The target is the human protein SPO16 homolog (SPO16).

Target sequence: MAESGKEKIKWTTTIIISSSLKSYEVATALENRSHKVRYSDSVENGSIIFSLSGVAFLLMDTKECLLSTEEIFLAKIEKFINIHQNSFLVLSAALHGPEEWKLMFRIQQRFLGCNLRILPVHNTVNAINLMCTIAKTTSKPYIDSICYRMITAKAYIIEQSPVWKTLQKIKLNSDSVNPN

Starting nanobody, numbered sequentially along the chain: AVQLQASGGGFVQPGGSLRLSCAASGFTFSSYAMGWFRQAPGKEREFVSAISGSGGSTYYADSVKGRFTISRDNSKNTVYLQMNSLRAEDTATYYCARDIYPRSYTFYESDYDYWGQGTQVTVSS

Predicted complex (target, then binder):
Amino acid sequence: MAESGKEKIKWTTTIIISSSLKSYEVATALENRSHKVRYSDSVENGSIIFSLSGVAFLLMDTKECLLSTEEIFLAKIEKFINIHQNSFLVLSAALHGPEEWKLMFRIQQRFLGCNLRILPVHNTVNAINLMCTIAKTTSKPYIDSICYRMITAKAYIIEQSPVWKTLQKIKLNSDSVNPN
Amino acid sequence: AVQLQASGGGFVQPGGSLRLSCAASGFTFSSYAMGWFRQAPGKEREFVSAISGSGGSTYYADSVKGRFTISRDNSKNTVYLQMNSLRAEDTATYYCARDIYPRSYTFYESDYDYWGQGTQVTVSS
Repeated sequence: MAESGKEKIKWTTTIIISSSLKSYEVATALENRSHKVRYSDSVENGSIIFSLSGVAFLLMDTKECLLSTEEIFLAKIEKFINIHQNSFLVLSAALHGPEEWKLMFRIQQRFLGCNLRILPVHNTVNAINLMCTIAKTTSKPYIDSICYRMITAKAYIIEQSPVWKTLQKIKLNSDSVNPN
Repeated sequence: AVQLQASGGGFVQPGGSLRLSCAASGFTFSSYAMGWFRQAPGKEREFVSAISGSGGSTYYADSVKGRFTISRDNSKNTVYLQMNSLRAEDTATYYCARDIYPRSYTFYESDYDYWGQGTQVTVSS
């Protein structure tokens, strides 16, 4: 909102959303932005993936976590971080009280040393703004509009390739060679 | 070669029903989402419905929700569009199309890479 200048290309990206979130407020709001939204049955329920930024968000409601067995929600998180190099857990609650903080600490303790960051949120707007800010900040944006379009076109070509689609199913580290 | 053959169009009175079929060949059908689009004379082509490769998820344009049902039979490599409670504004050429990406789906026309020839649906009293 504070950005200005006619020559600046508005940041746009591709967002892959789990089918489990279809018709939810978070998904509808992301569809209403200028980004391209795709849905998938092949990603973990609750996933929102910014493929061009290399970050992935797992949305979990703390109430549902507290009603579930610990083994189930920890296994879900473990599977998610094994697939996605830069993983964020968006932990939703109307109020983050003692039970929600205890849950958060249990998750932090279990995944100590893993690349997982936990983002407590109270509402959908807060979650969307945080996810989009993180994705924009971690993307490789360029000031020059021509350079940005070239990078976007290259990412689109890679995203369409069979190799890229296969790599989306396995964990990639930051040391992977970019064949530029 | 990827081929998509749409059929099942025709003339129908308002409130009537039609079922469109789209037979697919030349690719691993169950890996790809399929979509239906339509184009009325003098208008741009618009999204109607999409179905995931497994058939587990569907997406509908607001104008057809509750009246149209997309389905697929992966053993027959065929996607269907059941159209109920048809209205005059549903008159169009209906196209089936394949999503360019396996294992995801969308409503953006630009993300569909192979298109059927279309089948005409005319709703008129």

All structures and binding outcomes here are predictions from modeled complexes, not measurements.

Problem: Binder Ser57 hydrogen-bonds to target Ser19 and Asp41, while binder Gly56 and Phe107 graze target Asp41 and Glu31, respectively. Where does Gly56Lys/Ser57Arg/Phe107His stand relative to the starting design?

Solution: Level in predicted binding, so the start remains the running best. Arg57 forms a salt bridge with target Asp41, while Lys56 and His107 find no steady partner. The pose shifts, and binder Ser52 and Ser54 lose their hydrogen bonds to that aspartate, perhaps cancelling the benefit of the new charge pair.

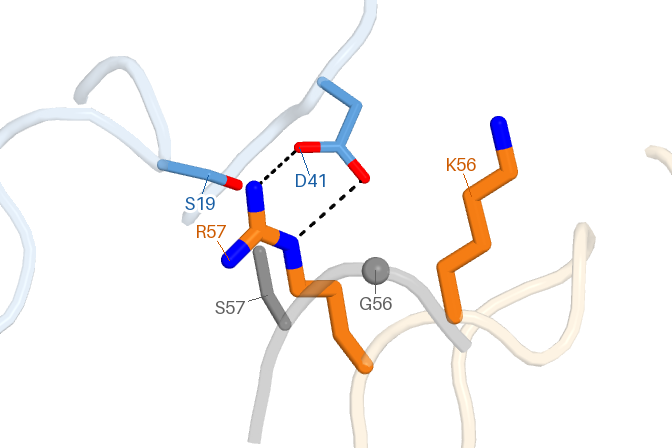
Ser57Arg and Gly56Lys with target Ser19 and Asp41, showing old side chains in gray, new ones in orange and target residues in blue. These views use one predicted model apiece and draw its polar contacts as dashes; only those that persist from model to model count as bonds in the text.

Problem: Binder Gly35 and Arg98 have no steady target contact, and Phe107 only brushes target Glu31. Does Gly35Ser/Arg98Lys/Phe107Trp weaken binding?

Solution: Yes, predicted binding falls sharply, and the candidate is dropped. The complex cannot be modeled reliably, so contacts cannot explain the loss, and no single mutation can be blamed.

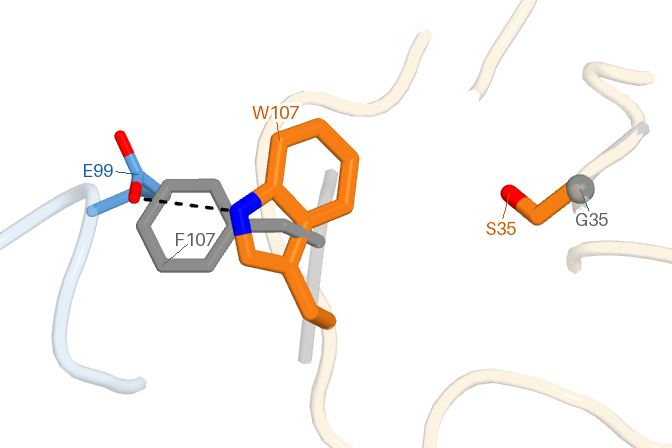
Phe107Trp and Gly35Ser with target Glu99, the old binder overlaid on the new pose.

Problem: Binder Tyr59, in CDR2, hydrogen-bonds to target Glu31 and rests against target Tyr39. In CDR3, Arg98 has no steady partner and Phe107 grazes that glutamate. Would Tyr59Trp/Arg98Lys/Phe107Arg hurt how the binder sticks?

Solution: No, it is predicted to help greatly, and this becomes the running best. Trp59 lies against target Lys22, Glu31 and Tyr39, Lys98 makes no steady contact, and Arg107 only skims target Glu31. The broader ring may cover more surface, or arginine may suit the nearby negative charge, but the mutations' effects are not separated.

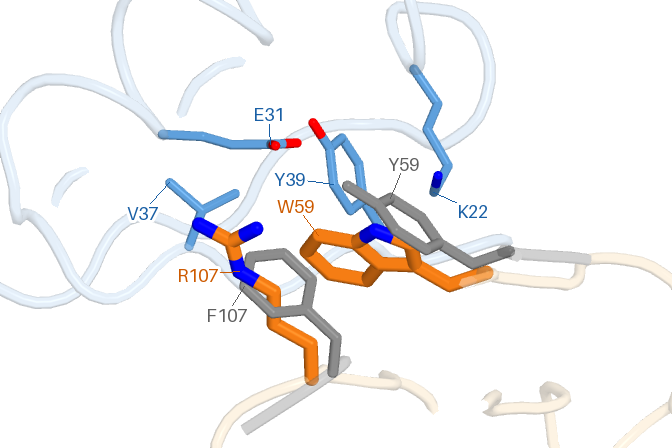
Tyr59Trp and Phe107Arg with target Lys22, Glu31, Val37 and Tyr39.

Problem: Binder Tyr32, in CDR1, makes no lasting target contact. What is the impact of Tyr32His on binding strength?

Solution: Computed strength is essentially unaffected, and the mutation is not kept. Histidine also lacks a partner, which probably explains the indifference.

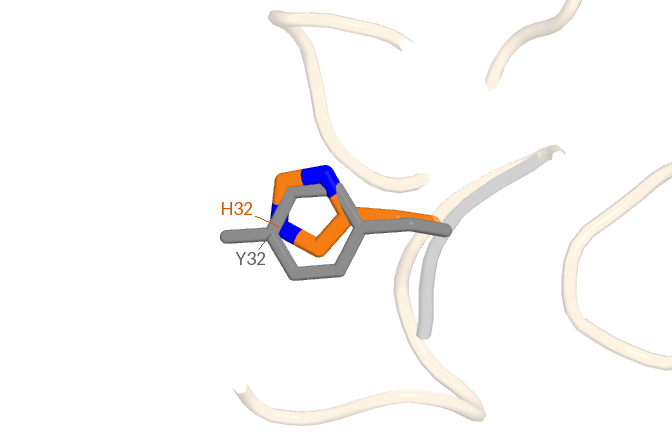
Tyr32His, with no target residue close enough to draw.

Problem: Binder Trp59 touches target Lys22, Glu31 and Tyr39. In CDR3, Ile100 has no steady contact, while Ser104 hydrogen-bonds to target Arg38 and touches target Ser40. Where does Trp59Tyr/Ile100Thr/Ser104Asp stand relative to the running best?

Solution: Behind it in predicted binding, so it is set aside. Tyr59 packs only against target Tyr39, Thr100 has no partner, and Asp104 forms a salt bridge with target Arg38. That arginine already pairs with binder Asp99 and Asp111 in the starting design, so another carboxylate may crowd like charges together, although Ser104Asp is not tested alone.

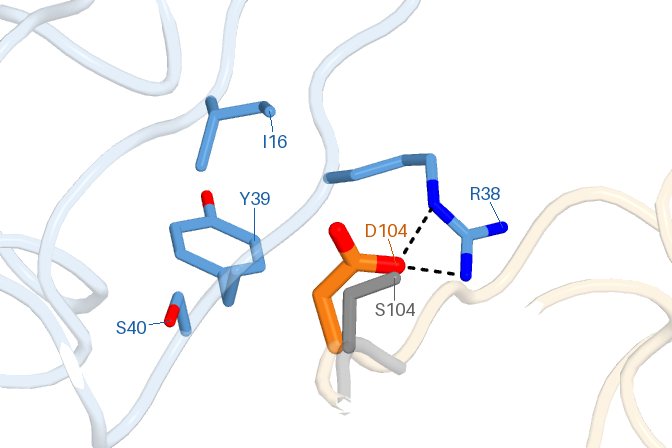
Ser104Asp with target Ile16, Arg38, Tyr39 and Ser40, the old binder overlaid on the new pose.

Problem: Binder Trp59 still lies against target Lys22, Glu31 and Tyr39, and Pro102 in CDR3 has no steady partner. Does Trp59Tyr/Pro102Lys weaken binding?

Solution: No, modeled binding strengthens slightly, and both mutations carry forward. Tyr59 contacts target Lys22 and Tyr39, while Lys102 stays free. Binder Tyr108 gains a hydrogen bond to target Glu31, and the backbone of binder Thr58 regains one to target Lys22, which may account for the edge. Tryptophan thus looks dispensable, pointing to Arg98Lys or Phe107Arg as a likelier source of the earlier large gain.

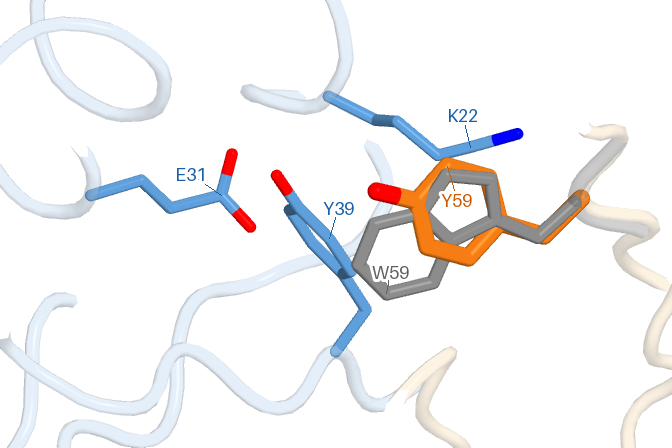
Trp59Tyr with target Lys22, Glu31 and Tyr39, the old binder overlaid on the new pose.

Problem: Binder Arg103, in CDR3, hydrogen-bonds through its backbone to target Ser40. Would Arg103His hurt the binder's hold?

Solution: No real effect is predicted, and arginine stays. His103 keeps the bond and also touches target Asn180. A backbone interaction plausibly depends little on the side chain.

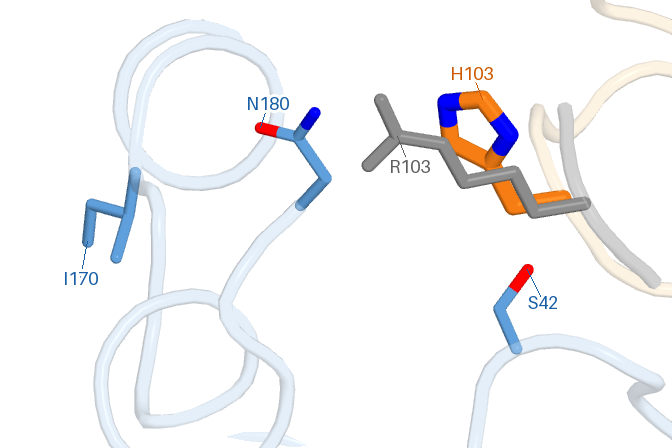
Arg103His with target Ser42, Ile170 and Asn180.

Problem: Binder Ile100 has no stable target contact. How does Ile100Thr alone affect binding strength?

Solution: Predicted strength is about the same, so the running best stands. Thr100 makes no steady contact either, and new contacts from binder Tyr101 to target Tyr148 and Thr152 bring no evident benefit. This neutrality adds to the suspicion that Ser104Asp caused the earlier setback.

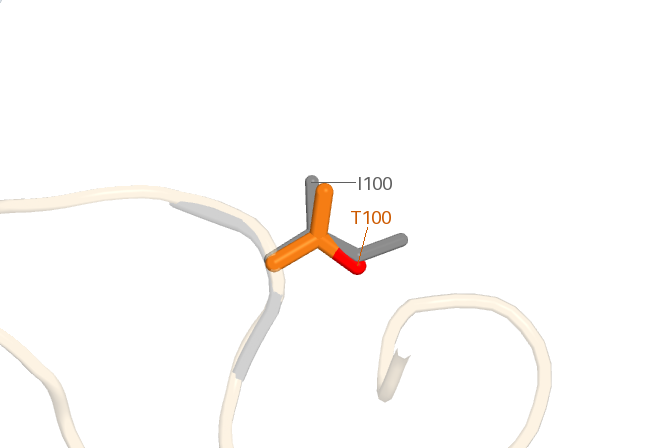
Ile100Thr, the old binder overlaid on the new pose, with no target residue near enough to draw.

Problem: In the binder's CDR2, Gly53 has no steady partner and Gly56 grazes target Asp41, while Ile100 in CDR3 remains unengaged. Where does Gly53Asn/Gly56Arg/Ile100Thr stand against the running best?

Solution: Slightly ahead in predicted binding, making it the new running best. Arg56 settles against target Asp41, whereas Asn53 and Thr100 make no lasting contact. A positive side chain beside the aspartate is a plausible contributor, though no salt bridge is modeled and the mutation is not isolated.

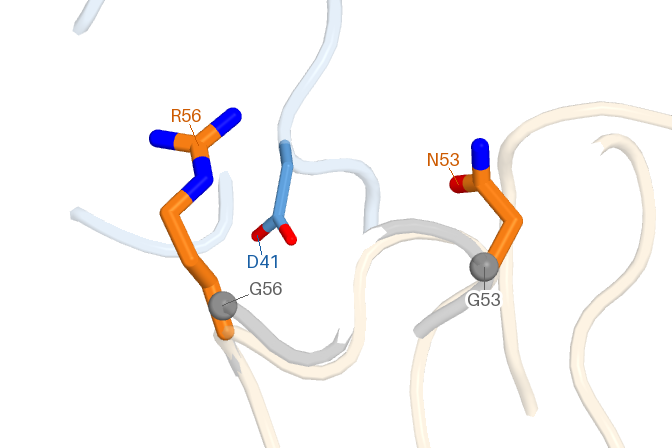
Gly56Arg and Gly53Asn with target Asp41.

Problem: Binder Ala33, Asn53 and Lys102, one in each CDR, all lack steady target contacts. Does Ala33Ser/Asn53Gly/Lys102Pro weaken binding?

Solution: No, computed binding looks unaffected, and the candidate is not adopted. None of the replacements engages the target, suggesting that Asn53 and Lys102 added little when they arrived.

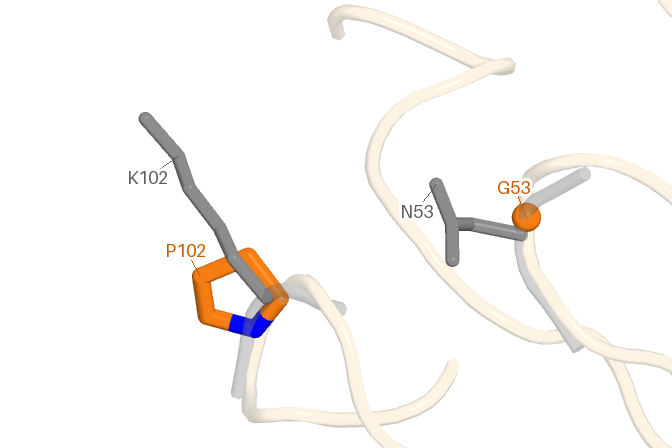
Asn53Gly and Lys102Pro, with no target residue within drawing range.

Problem: Binder Lys102 has no regular partner on the target. Would Lys102Pro by itself hurt how the binder sticks?

Solution: No, it is expected to make little difference, and lysine is retained. Proline is equally unengaged, so the charge here appears unimportant.

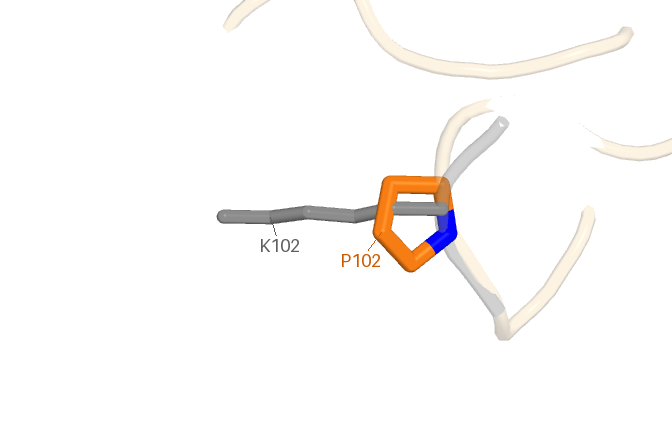
Lys102Pro, with no target residue close enough to show.

Problem: Binder Asn53 and Lys102 lack steady contacts, while Arg103 bonds through its backbone to target Ser40 and leans on target Ser42. What does Asn53Gly/Lys102Pro/Arg103His do to binding strength?

Solution: Modeled strength hardly changes, and nothing carries forward. His103 preserves the backbone bond and touches target Leu167 and Lys171, and Pro102 meets target Trp164. Binder Ser104 loses its backbone hydrogen bond to target Arg38. The added packing may offset that loss or simply be worth little.

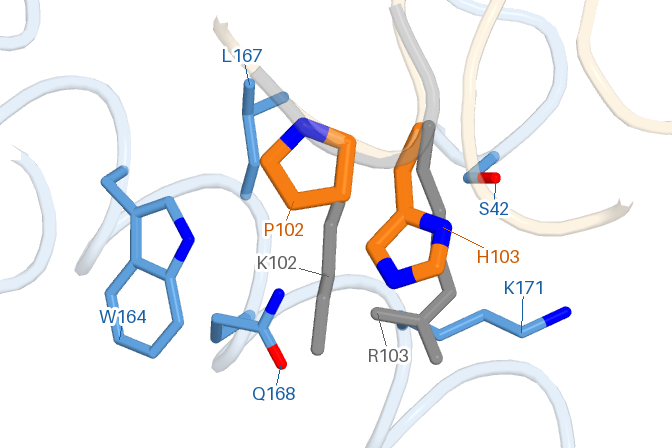
Arg103His and Lys102Pro with target Ser42, Trp164, Leu167, Gln168 and Lys171, the old binder overlaid on the new pose.

Problem: Binder Tyr32, Asn53 and Lys102 have no consistent target contacts. Where does Tyr32Asn/Asn53Ser/Lys102Pro stand relative to the running best?

Solution: Level with it in the predictions, so it is passed over. The new residues find no partners. Hydrogen bonds return from binder Thr58 to target Lys22 and from binder Tyr108 to target Glu31, suggesting that these bonds are not decisive.

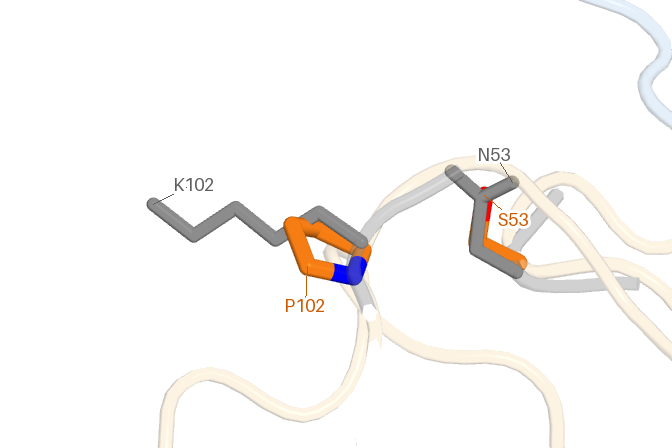
Lys102Pro and Asn53Ser, with no target residue near enough to show.

Problem: At the same unengaged binder positions, does Tyr32His/Asn53Gly/Lys102Pro weaken binding?

Solution: No, predicted binding looks unchanged, and the running best stays. The same hydrogen bonds from binder Thr58 and Tyr108 reappear, while the mutated residues make no steady contact, probably why they vary so freely.

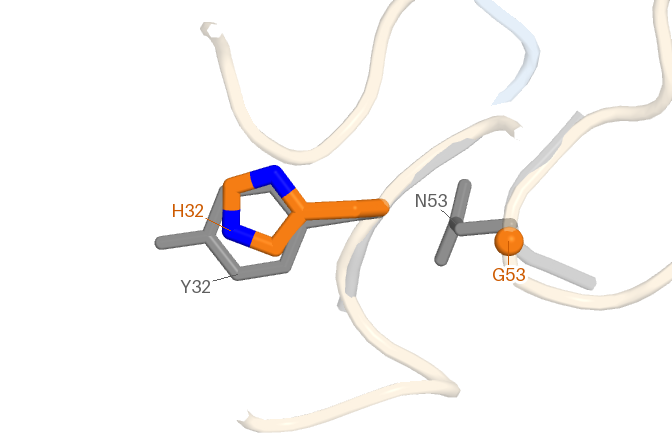
Asn53Gly and Tyr32His, with no target residue close enough to draw.

The best design overall carries Gly53Asn/Gly56Arg/Arg98Lys/Ile100Thr/Pro102Lys/Phe107Arg. Its interface is modeled with confidence, and it is predicted to bind far better than the start.

Final sequence: AVQLQASGGGFVQPGGSLRLSCAASGFTFSSYAMGWFRQAPGKEREFVSAISNSGRSTYYADSVKGRFTISRDNSKNTVYLQMNSLRAEDTATYYCAKDTYKRSYTRYESDYDYWGQGTQVTVSS

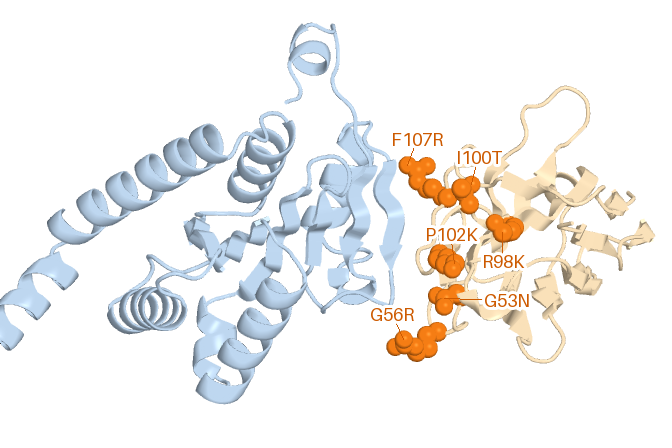
The final complex, with the target in pale blue, the binder in pale orange and side chains that differ from the start as orange spheres.

The predictions favor a binder whose CDR3 follows the target strand from Lys36 to Ser40. Acidic binder residues meet its positive charges: Asp99 pairs with target Arg38, and Asp111 with target Lys36 and Arg38. Binder Tyr101, Tyr105 and Tyr108 supply aromatic packing, while the backbone at positions 103 to 105 supplies hydrogen bonds. Position 103 accepts arginine or histidine, and small, neutral serine appears to suit 104.

In CDR2, the favored design has serines at 52, 54 and 57 hydrogen-bonding to target Asp41, with binder Arg56 alongside. Binder position 59 accepts tyrosine or tryptophan against target Tyr39. Binder Lys98 and Arg107 are worth keeping together, though direct contacts do not explain their apparent value, while positions 32, 53, 100 and 102 tolerate the substitutions tried. The predictions argue against Gly35Ser/Arg98Lys/Phe107Trp as a set and, more tentatively, against an extra acid at binder position 104, even when it forms a salt bridge.